Q: This antibody Fv is aimed at a nuclear transport factor 2 family protein from Rhabdothermincola. What surface does it cover? Here are the two sequences, with each chain numbered straight along from its own first residue.

Target: MSGPDALARRAAQRYVDAVNDADGERLLALFDEHATLLHPTGRYEGHASIRRFYEEIVFAGRARLRPGRLVAEDRTAMLEFFATSPLADADAAPLRTLDVFTVDGNGAITELVVYYL
Starting design: VH: DVQLQESGPSLVKPSQTLSLTCSVTGDSITYNAWSWIRKFPGNRLEYMGYVTLFGNAFYNPSLKSRISITRDTSKNQYYLDLNSVTTEDTATYYCANFRGEYWGQGTLVTVSA VL: DIVLTQSPATLSVTPGNSVSLSCRASQSVGNTLHWYQQKSHESPRLLIKYATTRMSGIPSRFSGSGSGTDFTLSINSVETEDFGMYFCQQHYLGRSTFGGGTKLEIK

In silico complex, binder last:
Amino acid sequence: MSGPDALARRAAQRYVDAVNDADGERLLALFDEHATLLHPTGRYEGHASIRRFYEEIVFAGRARLRPGRLVAEDRTAMLEFFATSPLADADAAPLRTLDVFTVDGNGAITELVVYYL
Amino acid sequence: DVQLQESGPSLVKPSQTLSLTCSVTGDSITYNAWSWIRKFPGNRLEYMGYVTLFGNAFYNPSLKSRISITRDTSKNQYYLDLNSVTTEDTATYYCANFRGEYWGQGTLVTVSA
Amino acid sequence: DIVLTQSPATLSVTPGNSVSLSCRASQSVGNTLHWYQQKSHESPRLLIKYATTRMSGIPSRFSGSGSGTDFTLSINSVETEDFGMYFCQQHYLGRSTFGGGTKLEIK
Repeated sequence: MSGPDALARRAAQRYVDAVNDADGERLLALFDEHATLLHPTGRYEGHASIRRFYEEIVFAGRARLRPGRLVAEDRTAMLEFFATSPLADADAAPLRTLDVFTVDGNGAITELVVYYL
Repeated sequence: DVQLQESGPSLVKPSQTLSLTCSVTGDSITYNAWSWIRKFPGNRLEYMGYVTLFGNAFYNPSLKSRISITRDTSKNQYYLDLNSVTTEDTATYYCANFRGEYWGQGTLVTVSA
Repeated sequence: DIVLTQSPATLSVTPGNSVSLSCRASQSVGNTLHWYQQKSHESPRLLIKYATTRMSGIPSRFSGSGSGTDFTLSINSVETEDFGMYFCQQHYLGRSTFGGGTKLEIK
């Protein structure tokens, strides 16, 4: 069924794949041109700012996302992540986050909120 | 156009709590994450911690038991509290945004009996 | 903890000459390495973000290079206003550390 929660769930799943493939062009295509990323370290508005965040921090840090629980309702999806990097110390605990995706009627991400757990 | 200004005491006695305020003008503090950094005699910098965009904080592990960073969005201010200070906490304290684009002018705090 | 080791600790130079300042990380930080200048009685000033990106208003004689564990700040044709302390900083996964600094002084 192609409902609003299905659009949000699909966006979250495609986000994981794009990040883990380090595919910046595919990742940005998931976001609306005026999307906002709200991250503990700052607010990133629009494609240019979001691109730099992922290129300079996530991809340069070789982040690998292992997804946990995914819950979606209406145009919102909430997805737990366990983020690791081969660049971190071997005994480092994964960074746990909760990512909240909001999509529009076409399934484009208009807002992504990241919380550290 | 964003400006930061530290304020608080310049002299604190050992075992007391060091409390500093950073006043931010030119933007809402809800649009950034905000740090405290200190510079010891001898020019060594130490990153102390930051308050996130969402108001919770993360701290340097060496300070974790003694440090608190909080904010008040209605006053556009954020705060440092450092408990149980010793003379080793004598330093110039800076507020800055997380990305290091904006810094206060710094305030020297001396811990002396 | 990621330790940043800066060398040399002090670098004496005649104005007009070029210099390179080194920052070495104890483990790879990708390109999440930043360079600051701090002159006497001033706050730190961000010069280079993410290893190579010069901040607006910073003279073109400053440049950054490197990735992973080895990073360099280059100053071509040092000017008298360039003397002071230089620090590198990393902030991998929301944690930050500073290097010990390099003092750039007149020869």

A: It covers a mostly greasy surface with charged edges. The heavy chain (HC) sits over neighbouring strands of the target: L38 to R43, with P40 and T41 in a turn, and V113 to Y116 alongside. HC F54, in CDR-H2, lies among the target's L38, H39, P40, V113 and Y115. HC Y31 rests on R43, and HC F98 on T41. The light chain (LC) reaches a helix carrying R52, E56 and I57, a loop around A88, and L95. One awkward spot is LC K49, whose positive charge lies near the target's R52. No binding has been measured for any of these designs: structures and outcomes alike are computed.

Q: Take two substitutions together in CDR-H2: F to V at HC position 54 and F to W at HC position 58. How does the design fare?

A: It ranks far lower than the parent, which stays as it is. In the parent, HC F54 fills the patch formed by the target's L38, H39, P40, V113 and Y115, while HC F58 rests on Y116. The variant yields no reliable pose, so its new contacts can't be read. Valine is smaller than phenylalanine and has no ring, which may leave the patch poorly filled, but the pair can't show which substitution does the harm.

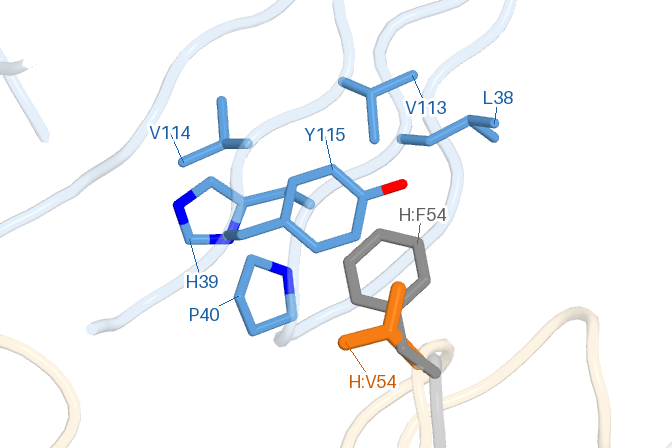
HC F54V laid onto the earlier design's pose, near target L38, H39, P40, V113, V114 and Y115; old side chain gray, new one orange, target residues blue. Throughout, dashed lines are the polar contacts of just the one model drawn; a bond that most other predictions lack is treated as absent in the text.

Q: What about F to Y at HC position 54, on its own?

A: By the model, this design is much less likely to bind, and the parent is kept. Tyrosine keeps the aromatic ring and adds a hydroxyl. The prediction again settles on no dependable pose, so the contacts don't show what goes wrong. One possible reason is that the added polar group is unwelcome in a largely apolar patch.

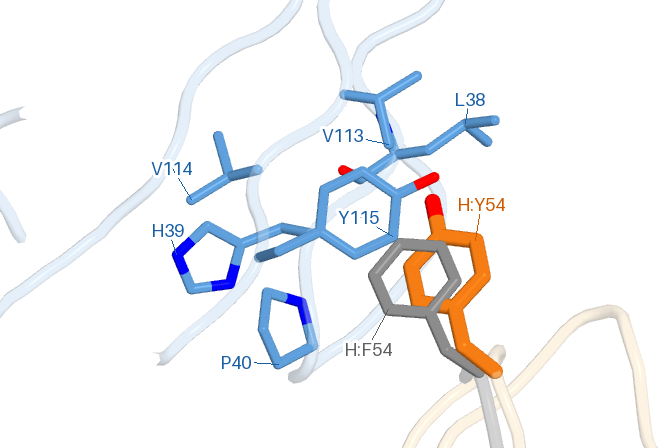
HC F54Y laid onto the earlier design's pose, with target L38, H39, P40, V113, V114 and Y115.

Q: Now the light chain: N to D at position 31, in CDR-L1.

A: Predicted affinity is far lower, so the parent doesn't change. LC N31 only grazes the target's E56 and A60. Aspartate is close to asparagine in size but brings a negative charge, and E56 is negative too. Repulsion between them is a plausible cause, though the variant has no trustworthy pose in which to check it.

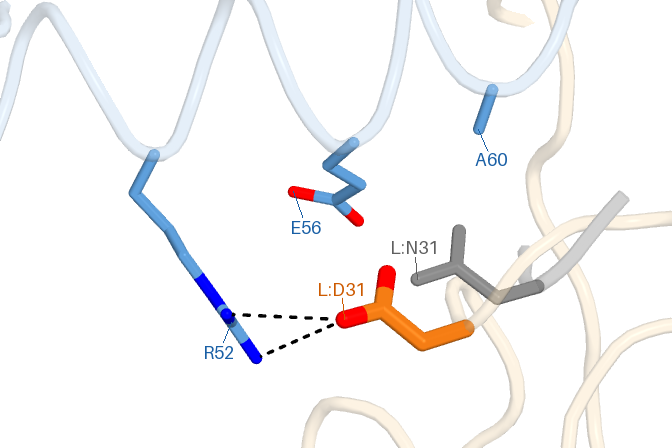
LC N31D beside target R52, E56 and A60.

Q: Back at HC position 54, what does F to D do?

A: It is predicted to bind far more weakly than the parent, which remains in place. The substitution swaps a large apolar ring for a short, charged side chain, facing the target's L38, P40 and V113. A charge is costly to bury against such residues, which likely explains the drop. Here too, no firm pose emerges.

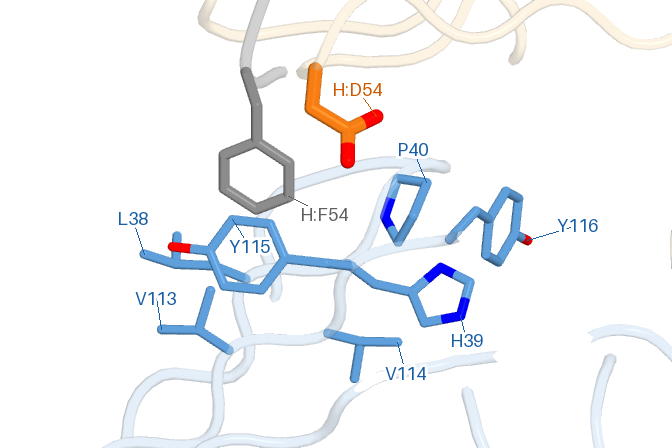
HC F54D with target L38, H39, P40, V113, V114, Y115 and Y116.

Q: And G to L at LC position 94, in CDR-L3?

A: This design ranks higher and becomes the new parent. Glycine has no side chain, and in the old parent LC G94 makes only slight contact with the target's Y116. LC L94 lies against both P40 and Y116. The gain probably comes from added apolar surface meeting a proline and an aromatic ring.

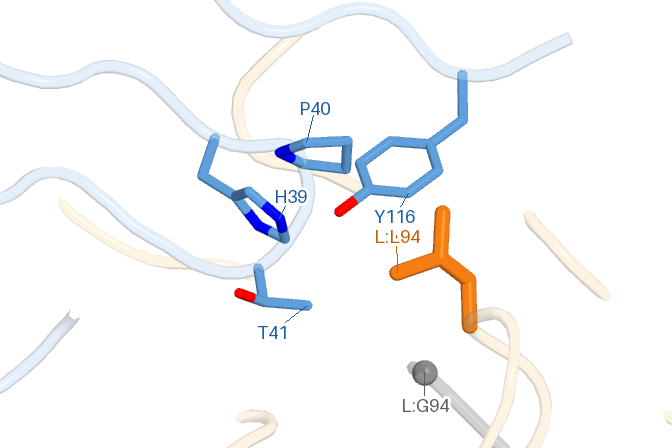
LC G94L with target H39, P40, T41 and Y116.

Q: On that parent, N to D at HC position 32, in CDR-H1?

A: The model puts it level with the parent, so it isn't carried forward. HC N32 has no lasting contact with the target, and HC D32 makes only passing contact with T41 and G42. A side chain that touches so little probably has little influence, even when it gains a charge.

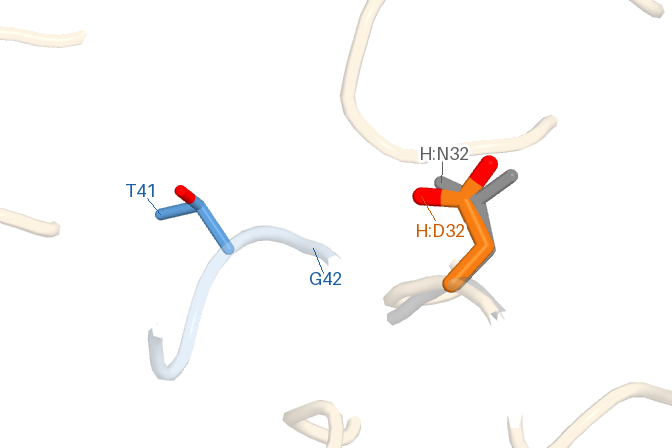
HC N32D near target T41 and G42.

Q: What happens with G to P at LC position 30, in CDR-L1?

A: The design is more likely to bind, by the model, and it takes over as the parent. LC G30 just meets the target's L87; LC P30 rests against L87 and A88. Proline offers an apolar surface that glycine lacks, which suits these two apolar loop residues. It is also more rigid than glycine, but the contacts can't say whether that matters.

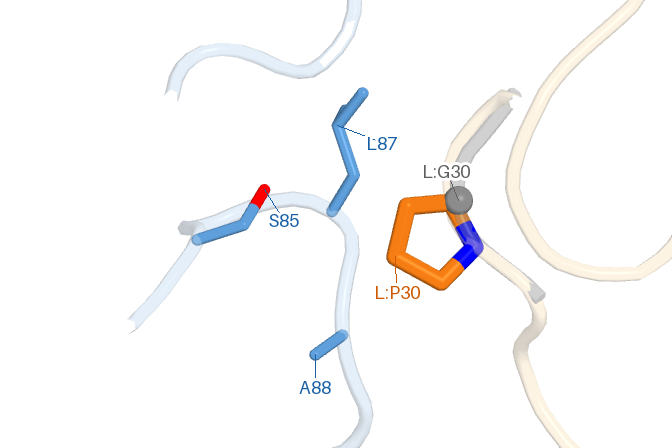
LC G30P beside target S85, L87 and A88.

Q: Next, T to V at HC position 52, in CDR-H2.

A: There is no real change in predicted affinity, and the parent stands. HC T52 sits against the target's P40. In the variant the antibody adopts a different pose, and HC V52 meets I57 instead. Valine is about the size of threonine but fully apolar, so it can plausibly pair with isoleucine. Because the whole pose differs, the level result says little about this side chain alone.

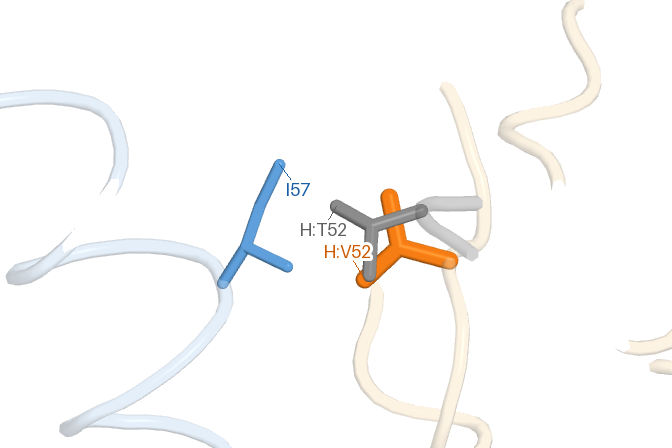
HC T52V near target I57, with the old binder laid onto the new pose.

Q: Consider R to Y at HC position 99, in CDR-H3.

A: It ranks about even with the parent, which is retained. The side chain of HC R99 hydrogen-bonds to the backbone of the target's T41 and also bonds to Y44, against which it packs. HC Y99 keeps hydrogen bonds to T41 and Y44 and now packs on T41, where LC L94 joins it. Tyrosine is both polar and aromatic, so it can plausibly stand in for arginine here without a positive charge.

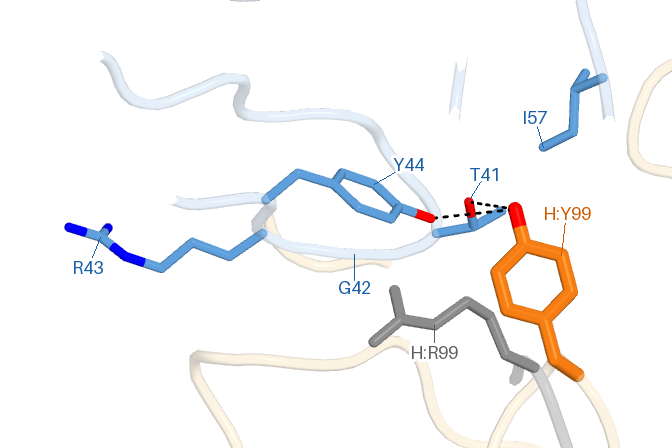
HC R99Y with target T41, G42, R43, Y44 and I57.

Q: And F to N at HC position 54?

A: This one is predicted to bind much more weakly, and the parent holds. HC N54 merely grazes Y115, where the phenylalanine touched five target residues. Neighbours suffer as well: HC T52 loses P40, and HC L53 loses L38 and H39. Asparagine is small and polar, so it probably can't fill this apolar patch.

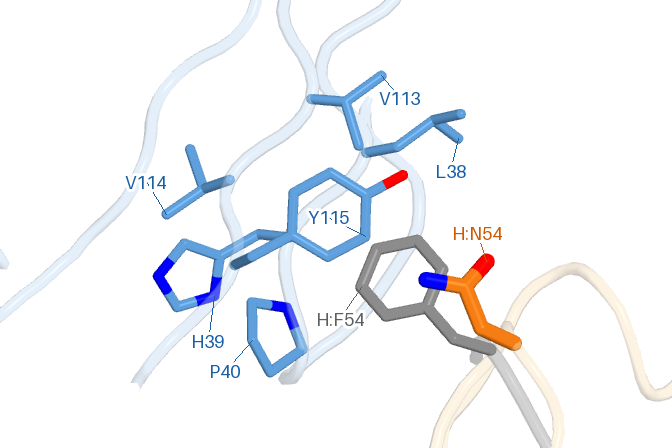
HC F54N with target L38, H39, P40, V113, V114 and Y115.

Q: What does L to S at LC position 93, in CDR-L3, do?

A: Predicted affinity is lower, and the parent is unchanged. LC L93 packs on the target's L95, but LC S93 finds no stable partner. Serine is small and polar, a likely poor match for a leucine. Other contacts go too: the backbone hydrogen bond from LC S28 to D89, LC P30 on A88, and LC L94 on P40. HC F58 gains Y116, which evidently doesn't make up for them.

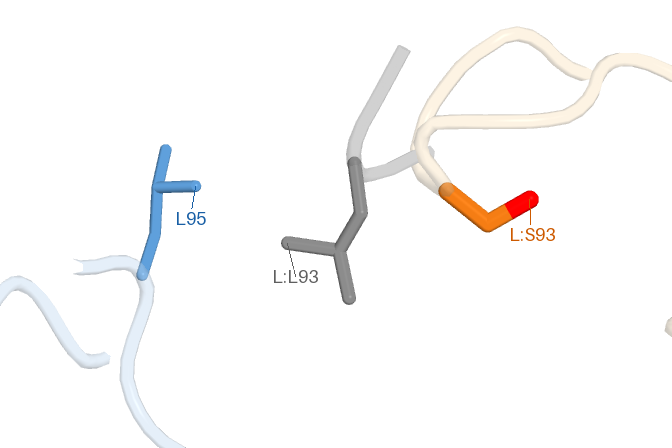
LC L93S near target L95.

Q: Two together: R to F at HC position 99 and Y to F at LC position 92, in CDR-L3.

A: The pair ranks far lower, so the parent stays. HC F99 gives up the arginine's hydrogen bonds to T41 and Y44 and packs on T41 and I57. LC Y92 had only light contact with A88 and A92; LC F92 packs on S85, L87 and A88. Meanwhile LC S28 loses its hydrogen bonds to L87 and D89 and its packing on A88. New contacts appear alongside the losses, so the contacts don't fully explain so large a fall, and neither substitution can be singled out.

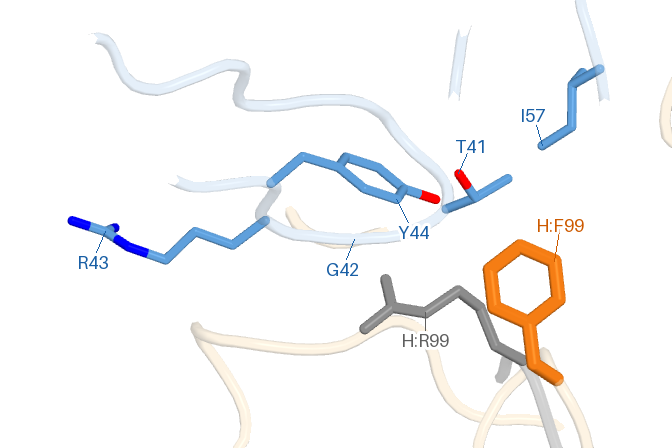
HC R99F, from the pair with LC Y92F, beside target T41, G42, R43, Y44 and I57.

Q: Then R to M at HC position 99 alone?

A: It comes out on a par with the parent and isn't adopted. HC M99 has no lasting contact with the target, so the arginine's hydrogen bonds to T41 and Y44 are gone, while LC L94 gains packing on T41. The arginine's contacts therefore seem to add little overall, perhaps because the new packing offsets their loss.

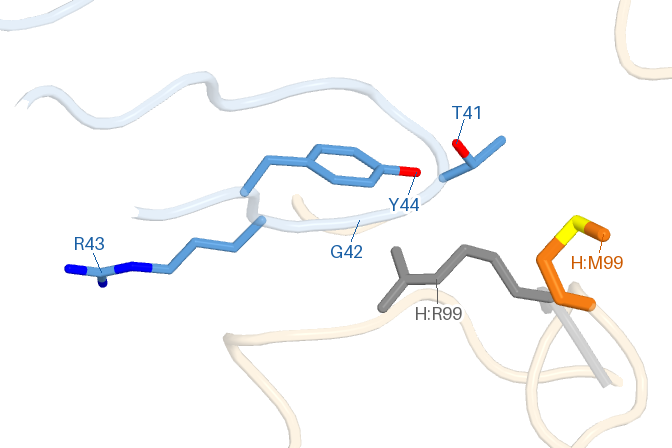
HC R99M with target T41, G42, R43 and Y44.

Q: Another pair: L to Y at HC position 53, in CDR-H2, and S to Y at LC position 28, in CDR-L1.

A: By the model, this design is less likely to bind, and the parent remains. HC Y53 keeps most of the leucine's contacts, including the backbone hydrogen bond with P40, but no longer packs on H39. LC Y28 packs on L87 and A88 but loses the serine's hydrogen bonds to L87 and D89. LC P30 also comes away from L87 and A88, and HC R99 loses its bond to T41. Tyrosine's bulk may crowd the light-chain loop, but the two substitutions aren't separated.

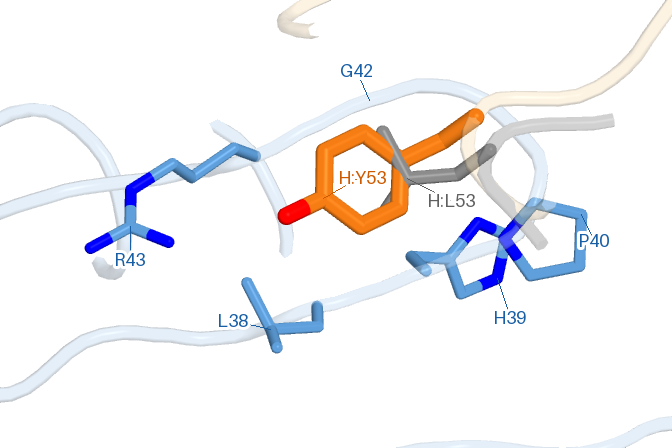
HC L53Y, from the pair with LC S28Y, near target L38, H39, P40, G42 and R43.

Q: How about Y to N at HC position 31, in CDR-H1, together with R to F at HC position 99?

A: The pair is predicted to bind more tightly and becomes the parent. HC N31 keeps the backbone hydrogen bond with the target's R43 but drops the tyrosine's side-chain bond and packing there. HC F99 trades the arginine's hydrogen bonds for packing on T41, and LC L94 packs on T41 as well. Extra apolar contact around T41 may help, but credit can't be divided between the two substitutions.

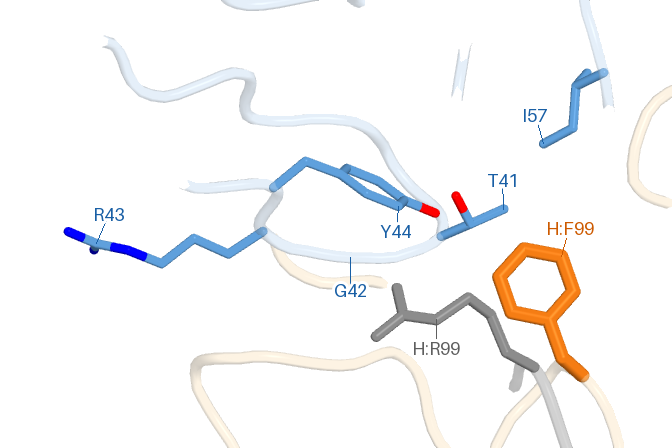
HC R99F, from the pair with HC Y31N, beside target T41, G42, R43, Y44 and I57.

Q: With that parent, Y to K at LC position 50, in CDR-L2, and L to I at LC position 93?

A: Predicted affinity is much lower, and the parent is kept. LC Y50 packs on the target's E56 and I57; LC K50 forms a salt bridge with E55 and packs on E56. LC I93 moves from L95 to I57 as the pose shifts. HC F99 leaves T41 for Y44, and LC S28 loses contact with L87 and A88. The new salt bridge evidently doesn't make up for the rest, though the pair hides which substitution costs more.

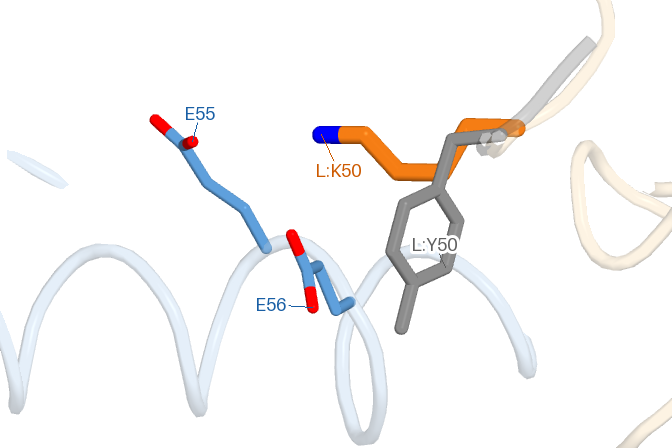
LC Y50K, from the pair with LC L93I, near target E55 and E56, with the old binder laid onto the new pose.

Q: L to T at HC position 53?

A: The design ranks roughly level, so the parent doesn't change. HC L53 packs on L38, H39, P40, G42 and R43. HC T53 packs only on P40 and G42, but its side chain hydrogen-bonds to the backbone of H39, and the backbone bond with P40 survives. That new polar bond may offset the lost apolar packing.

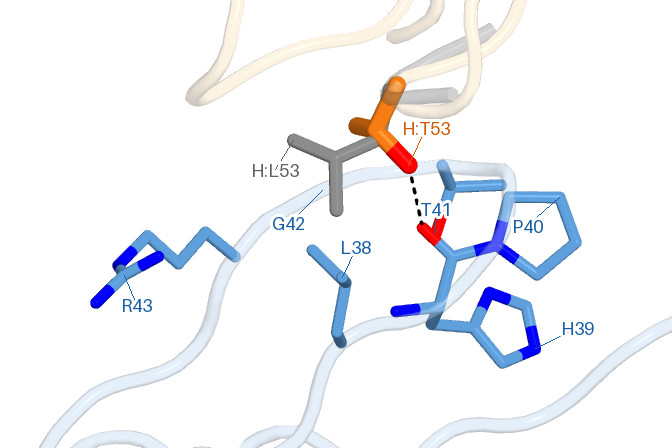
HC L53T with target L38, H39, P40, T41, G42 and R43.

Q: And F to M at HC position 98, in CDR-H3?

A: It ranks lower than the parent, which stays. HC M98 still packs on T41, so the direct contact doesn't explain the loss. The change shows up nearby: LC L94 leaves P40 and T41 for L95, while HC F58 gains Y116. Methionine is flexible and lacks an aromatic ring, so it may support the surrounding loops less well.

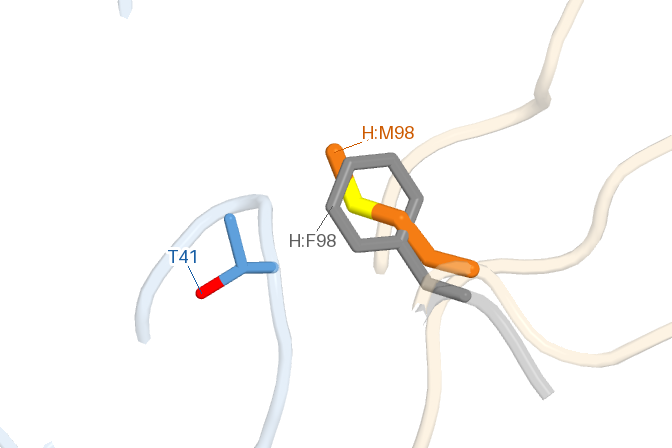
HC F98M beside target T41.

Q: Which design is best overall?

A: The best is the parent carrying four substitutions: G to L at LC 94, G to P at LC 30, Y to N at HC 31 and R to F at HC 99. It ranks far higher than the starting design, by the model. In its predicted pose, LC K49 forms a salt bridge with the target's E56.

Best design: VH: DVQLQESGPSLVKPSQTLSLTCSVTGDSITNNAWSWIRKFPGNRLEYMGYVTLFGNAFYNPSLKSRISITRDTSKNQYYLDLNSVTTEDTATYYCANFFGEYWGQGTLVTVSA VL: DIVLTQSPATLSVTPGNSVSLSCRASQSVPNTLHWYQQKSHESPRLLIKYATTRMSGIPSRFSGSGSGTDFTLSINSVETEDFGMYFCQQHYLLRSTFGGGTKLEIK

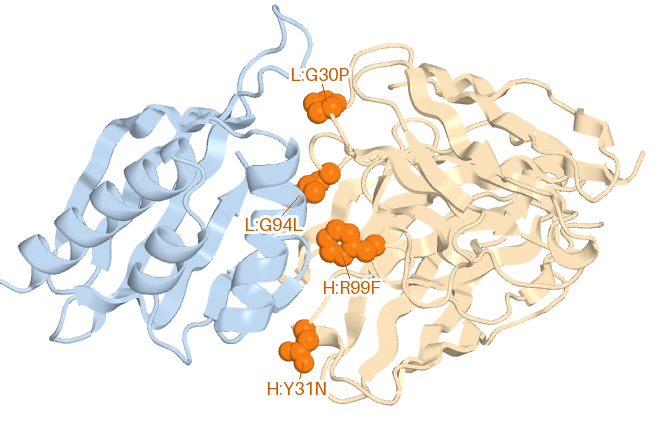
The whole final complex, target pale blue and binder pale orange, with the side chains that differ from the start as orange spheres.

Q: So what does this target want from a binder?

A: Above all, the predictions favor phenylalanine at HC 54, over the patch of L38, H39, P40, V113 and Y115. Tyrosine, aspartate and asparagine each rank far lower there, as does valine when paired with a change at HC 58. A large, wholly apolar ring is what they all lack.

Around P40 and T41, apolar side chains do well. Leucine at LC 94 helps on its own, and phenylalanine is favored over methionine at HC 98. HC 99 is more forgiving: tyrosine and methionine match arginine, while phenylalanine appears in one better pair and one much worse pair, so its own effect is open. HC 53 accepts threonine as well as leucine; tyrosine is tested only within a poorer pair.

On the light-chain side, proline at LC 30 suits L87 and A88, and leucine at LC 93 suits L95, where serine ranks lower. Near E56, the predictions advise against a negative charge at LC 31. Tyrosine at LC 50 looks worth keeping, though lysine is tested there only alongside another change. LC S28 also merits care, since its hydrogen bonds to L87 and D89 are lost, in whole or in part, in several of the weaker designs.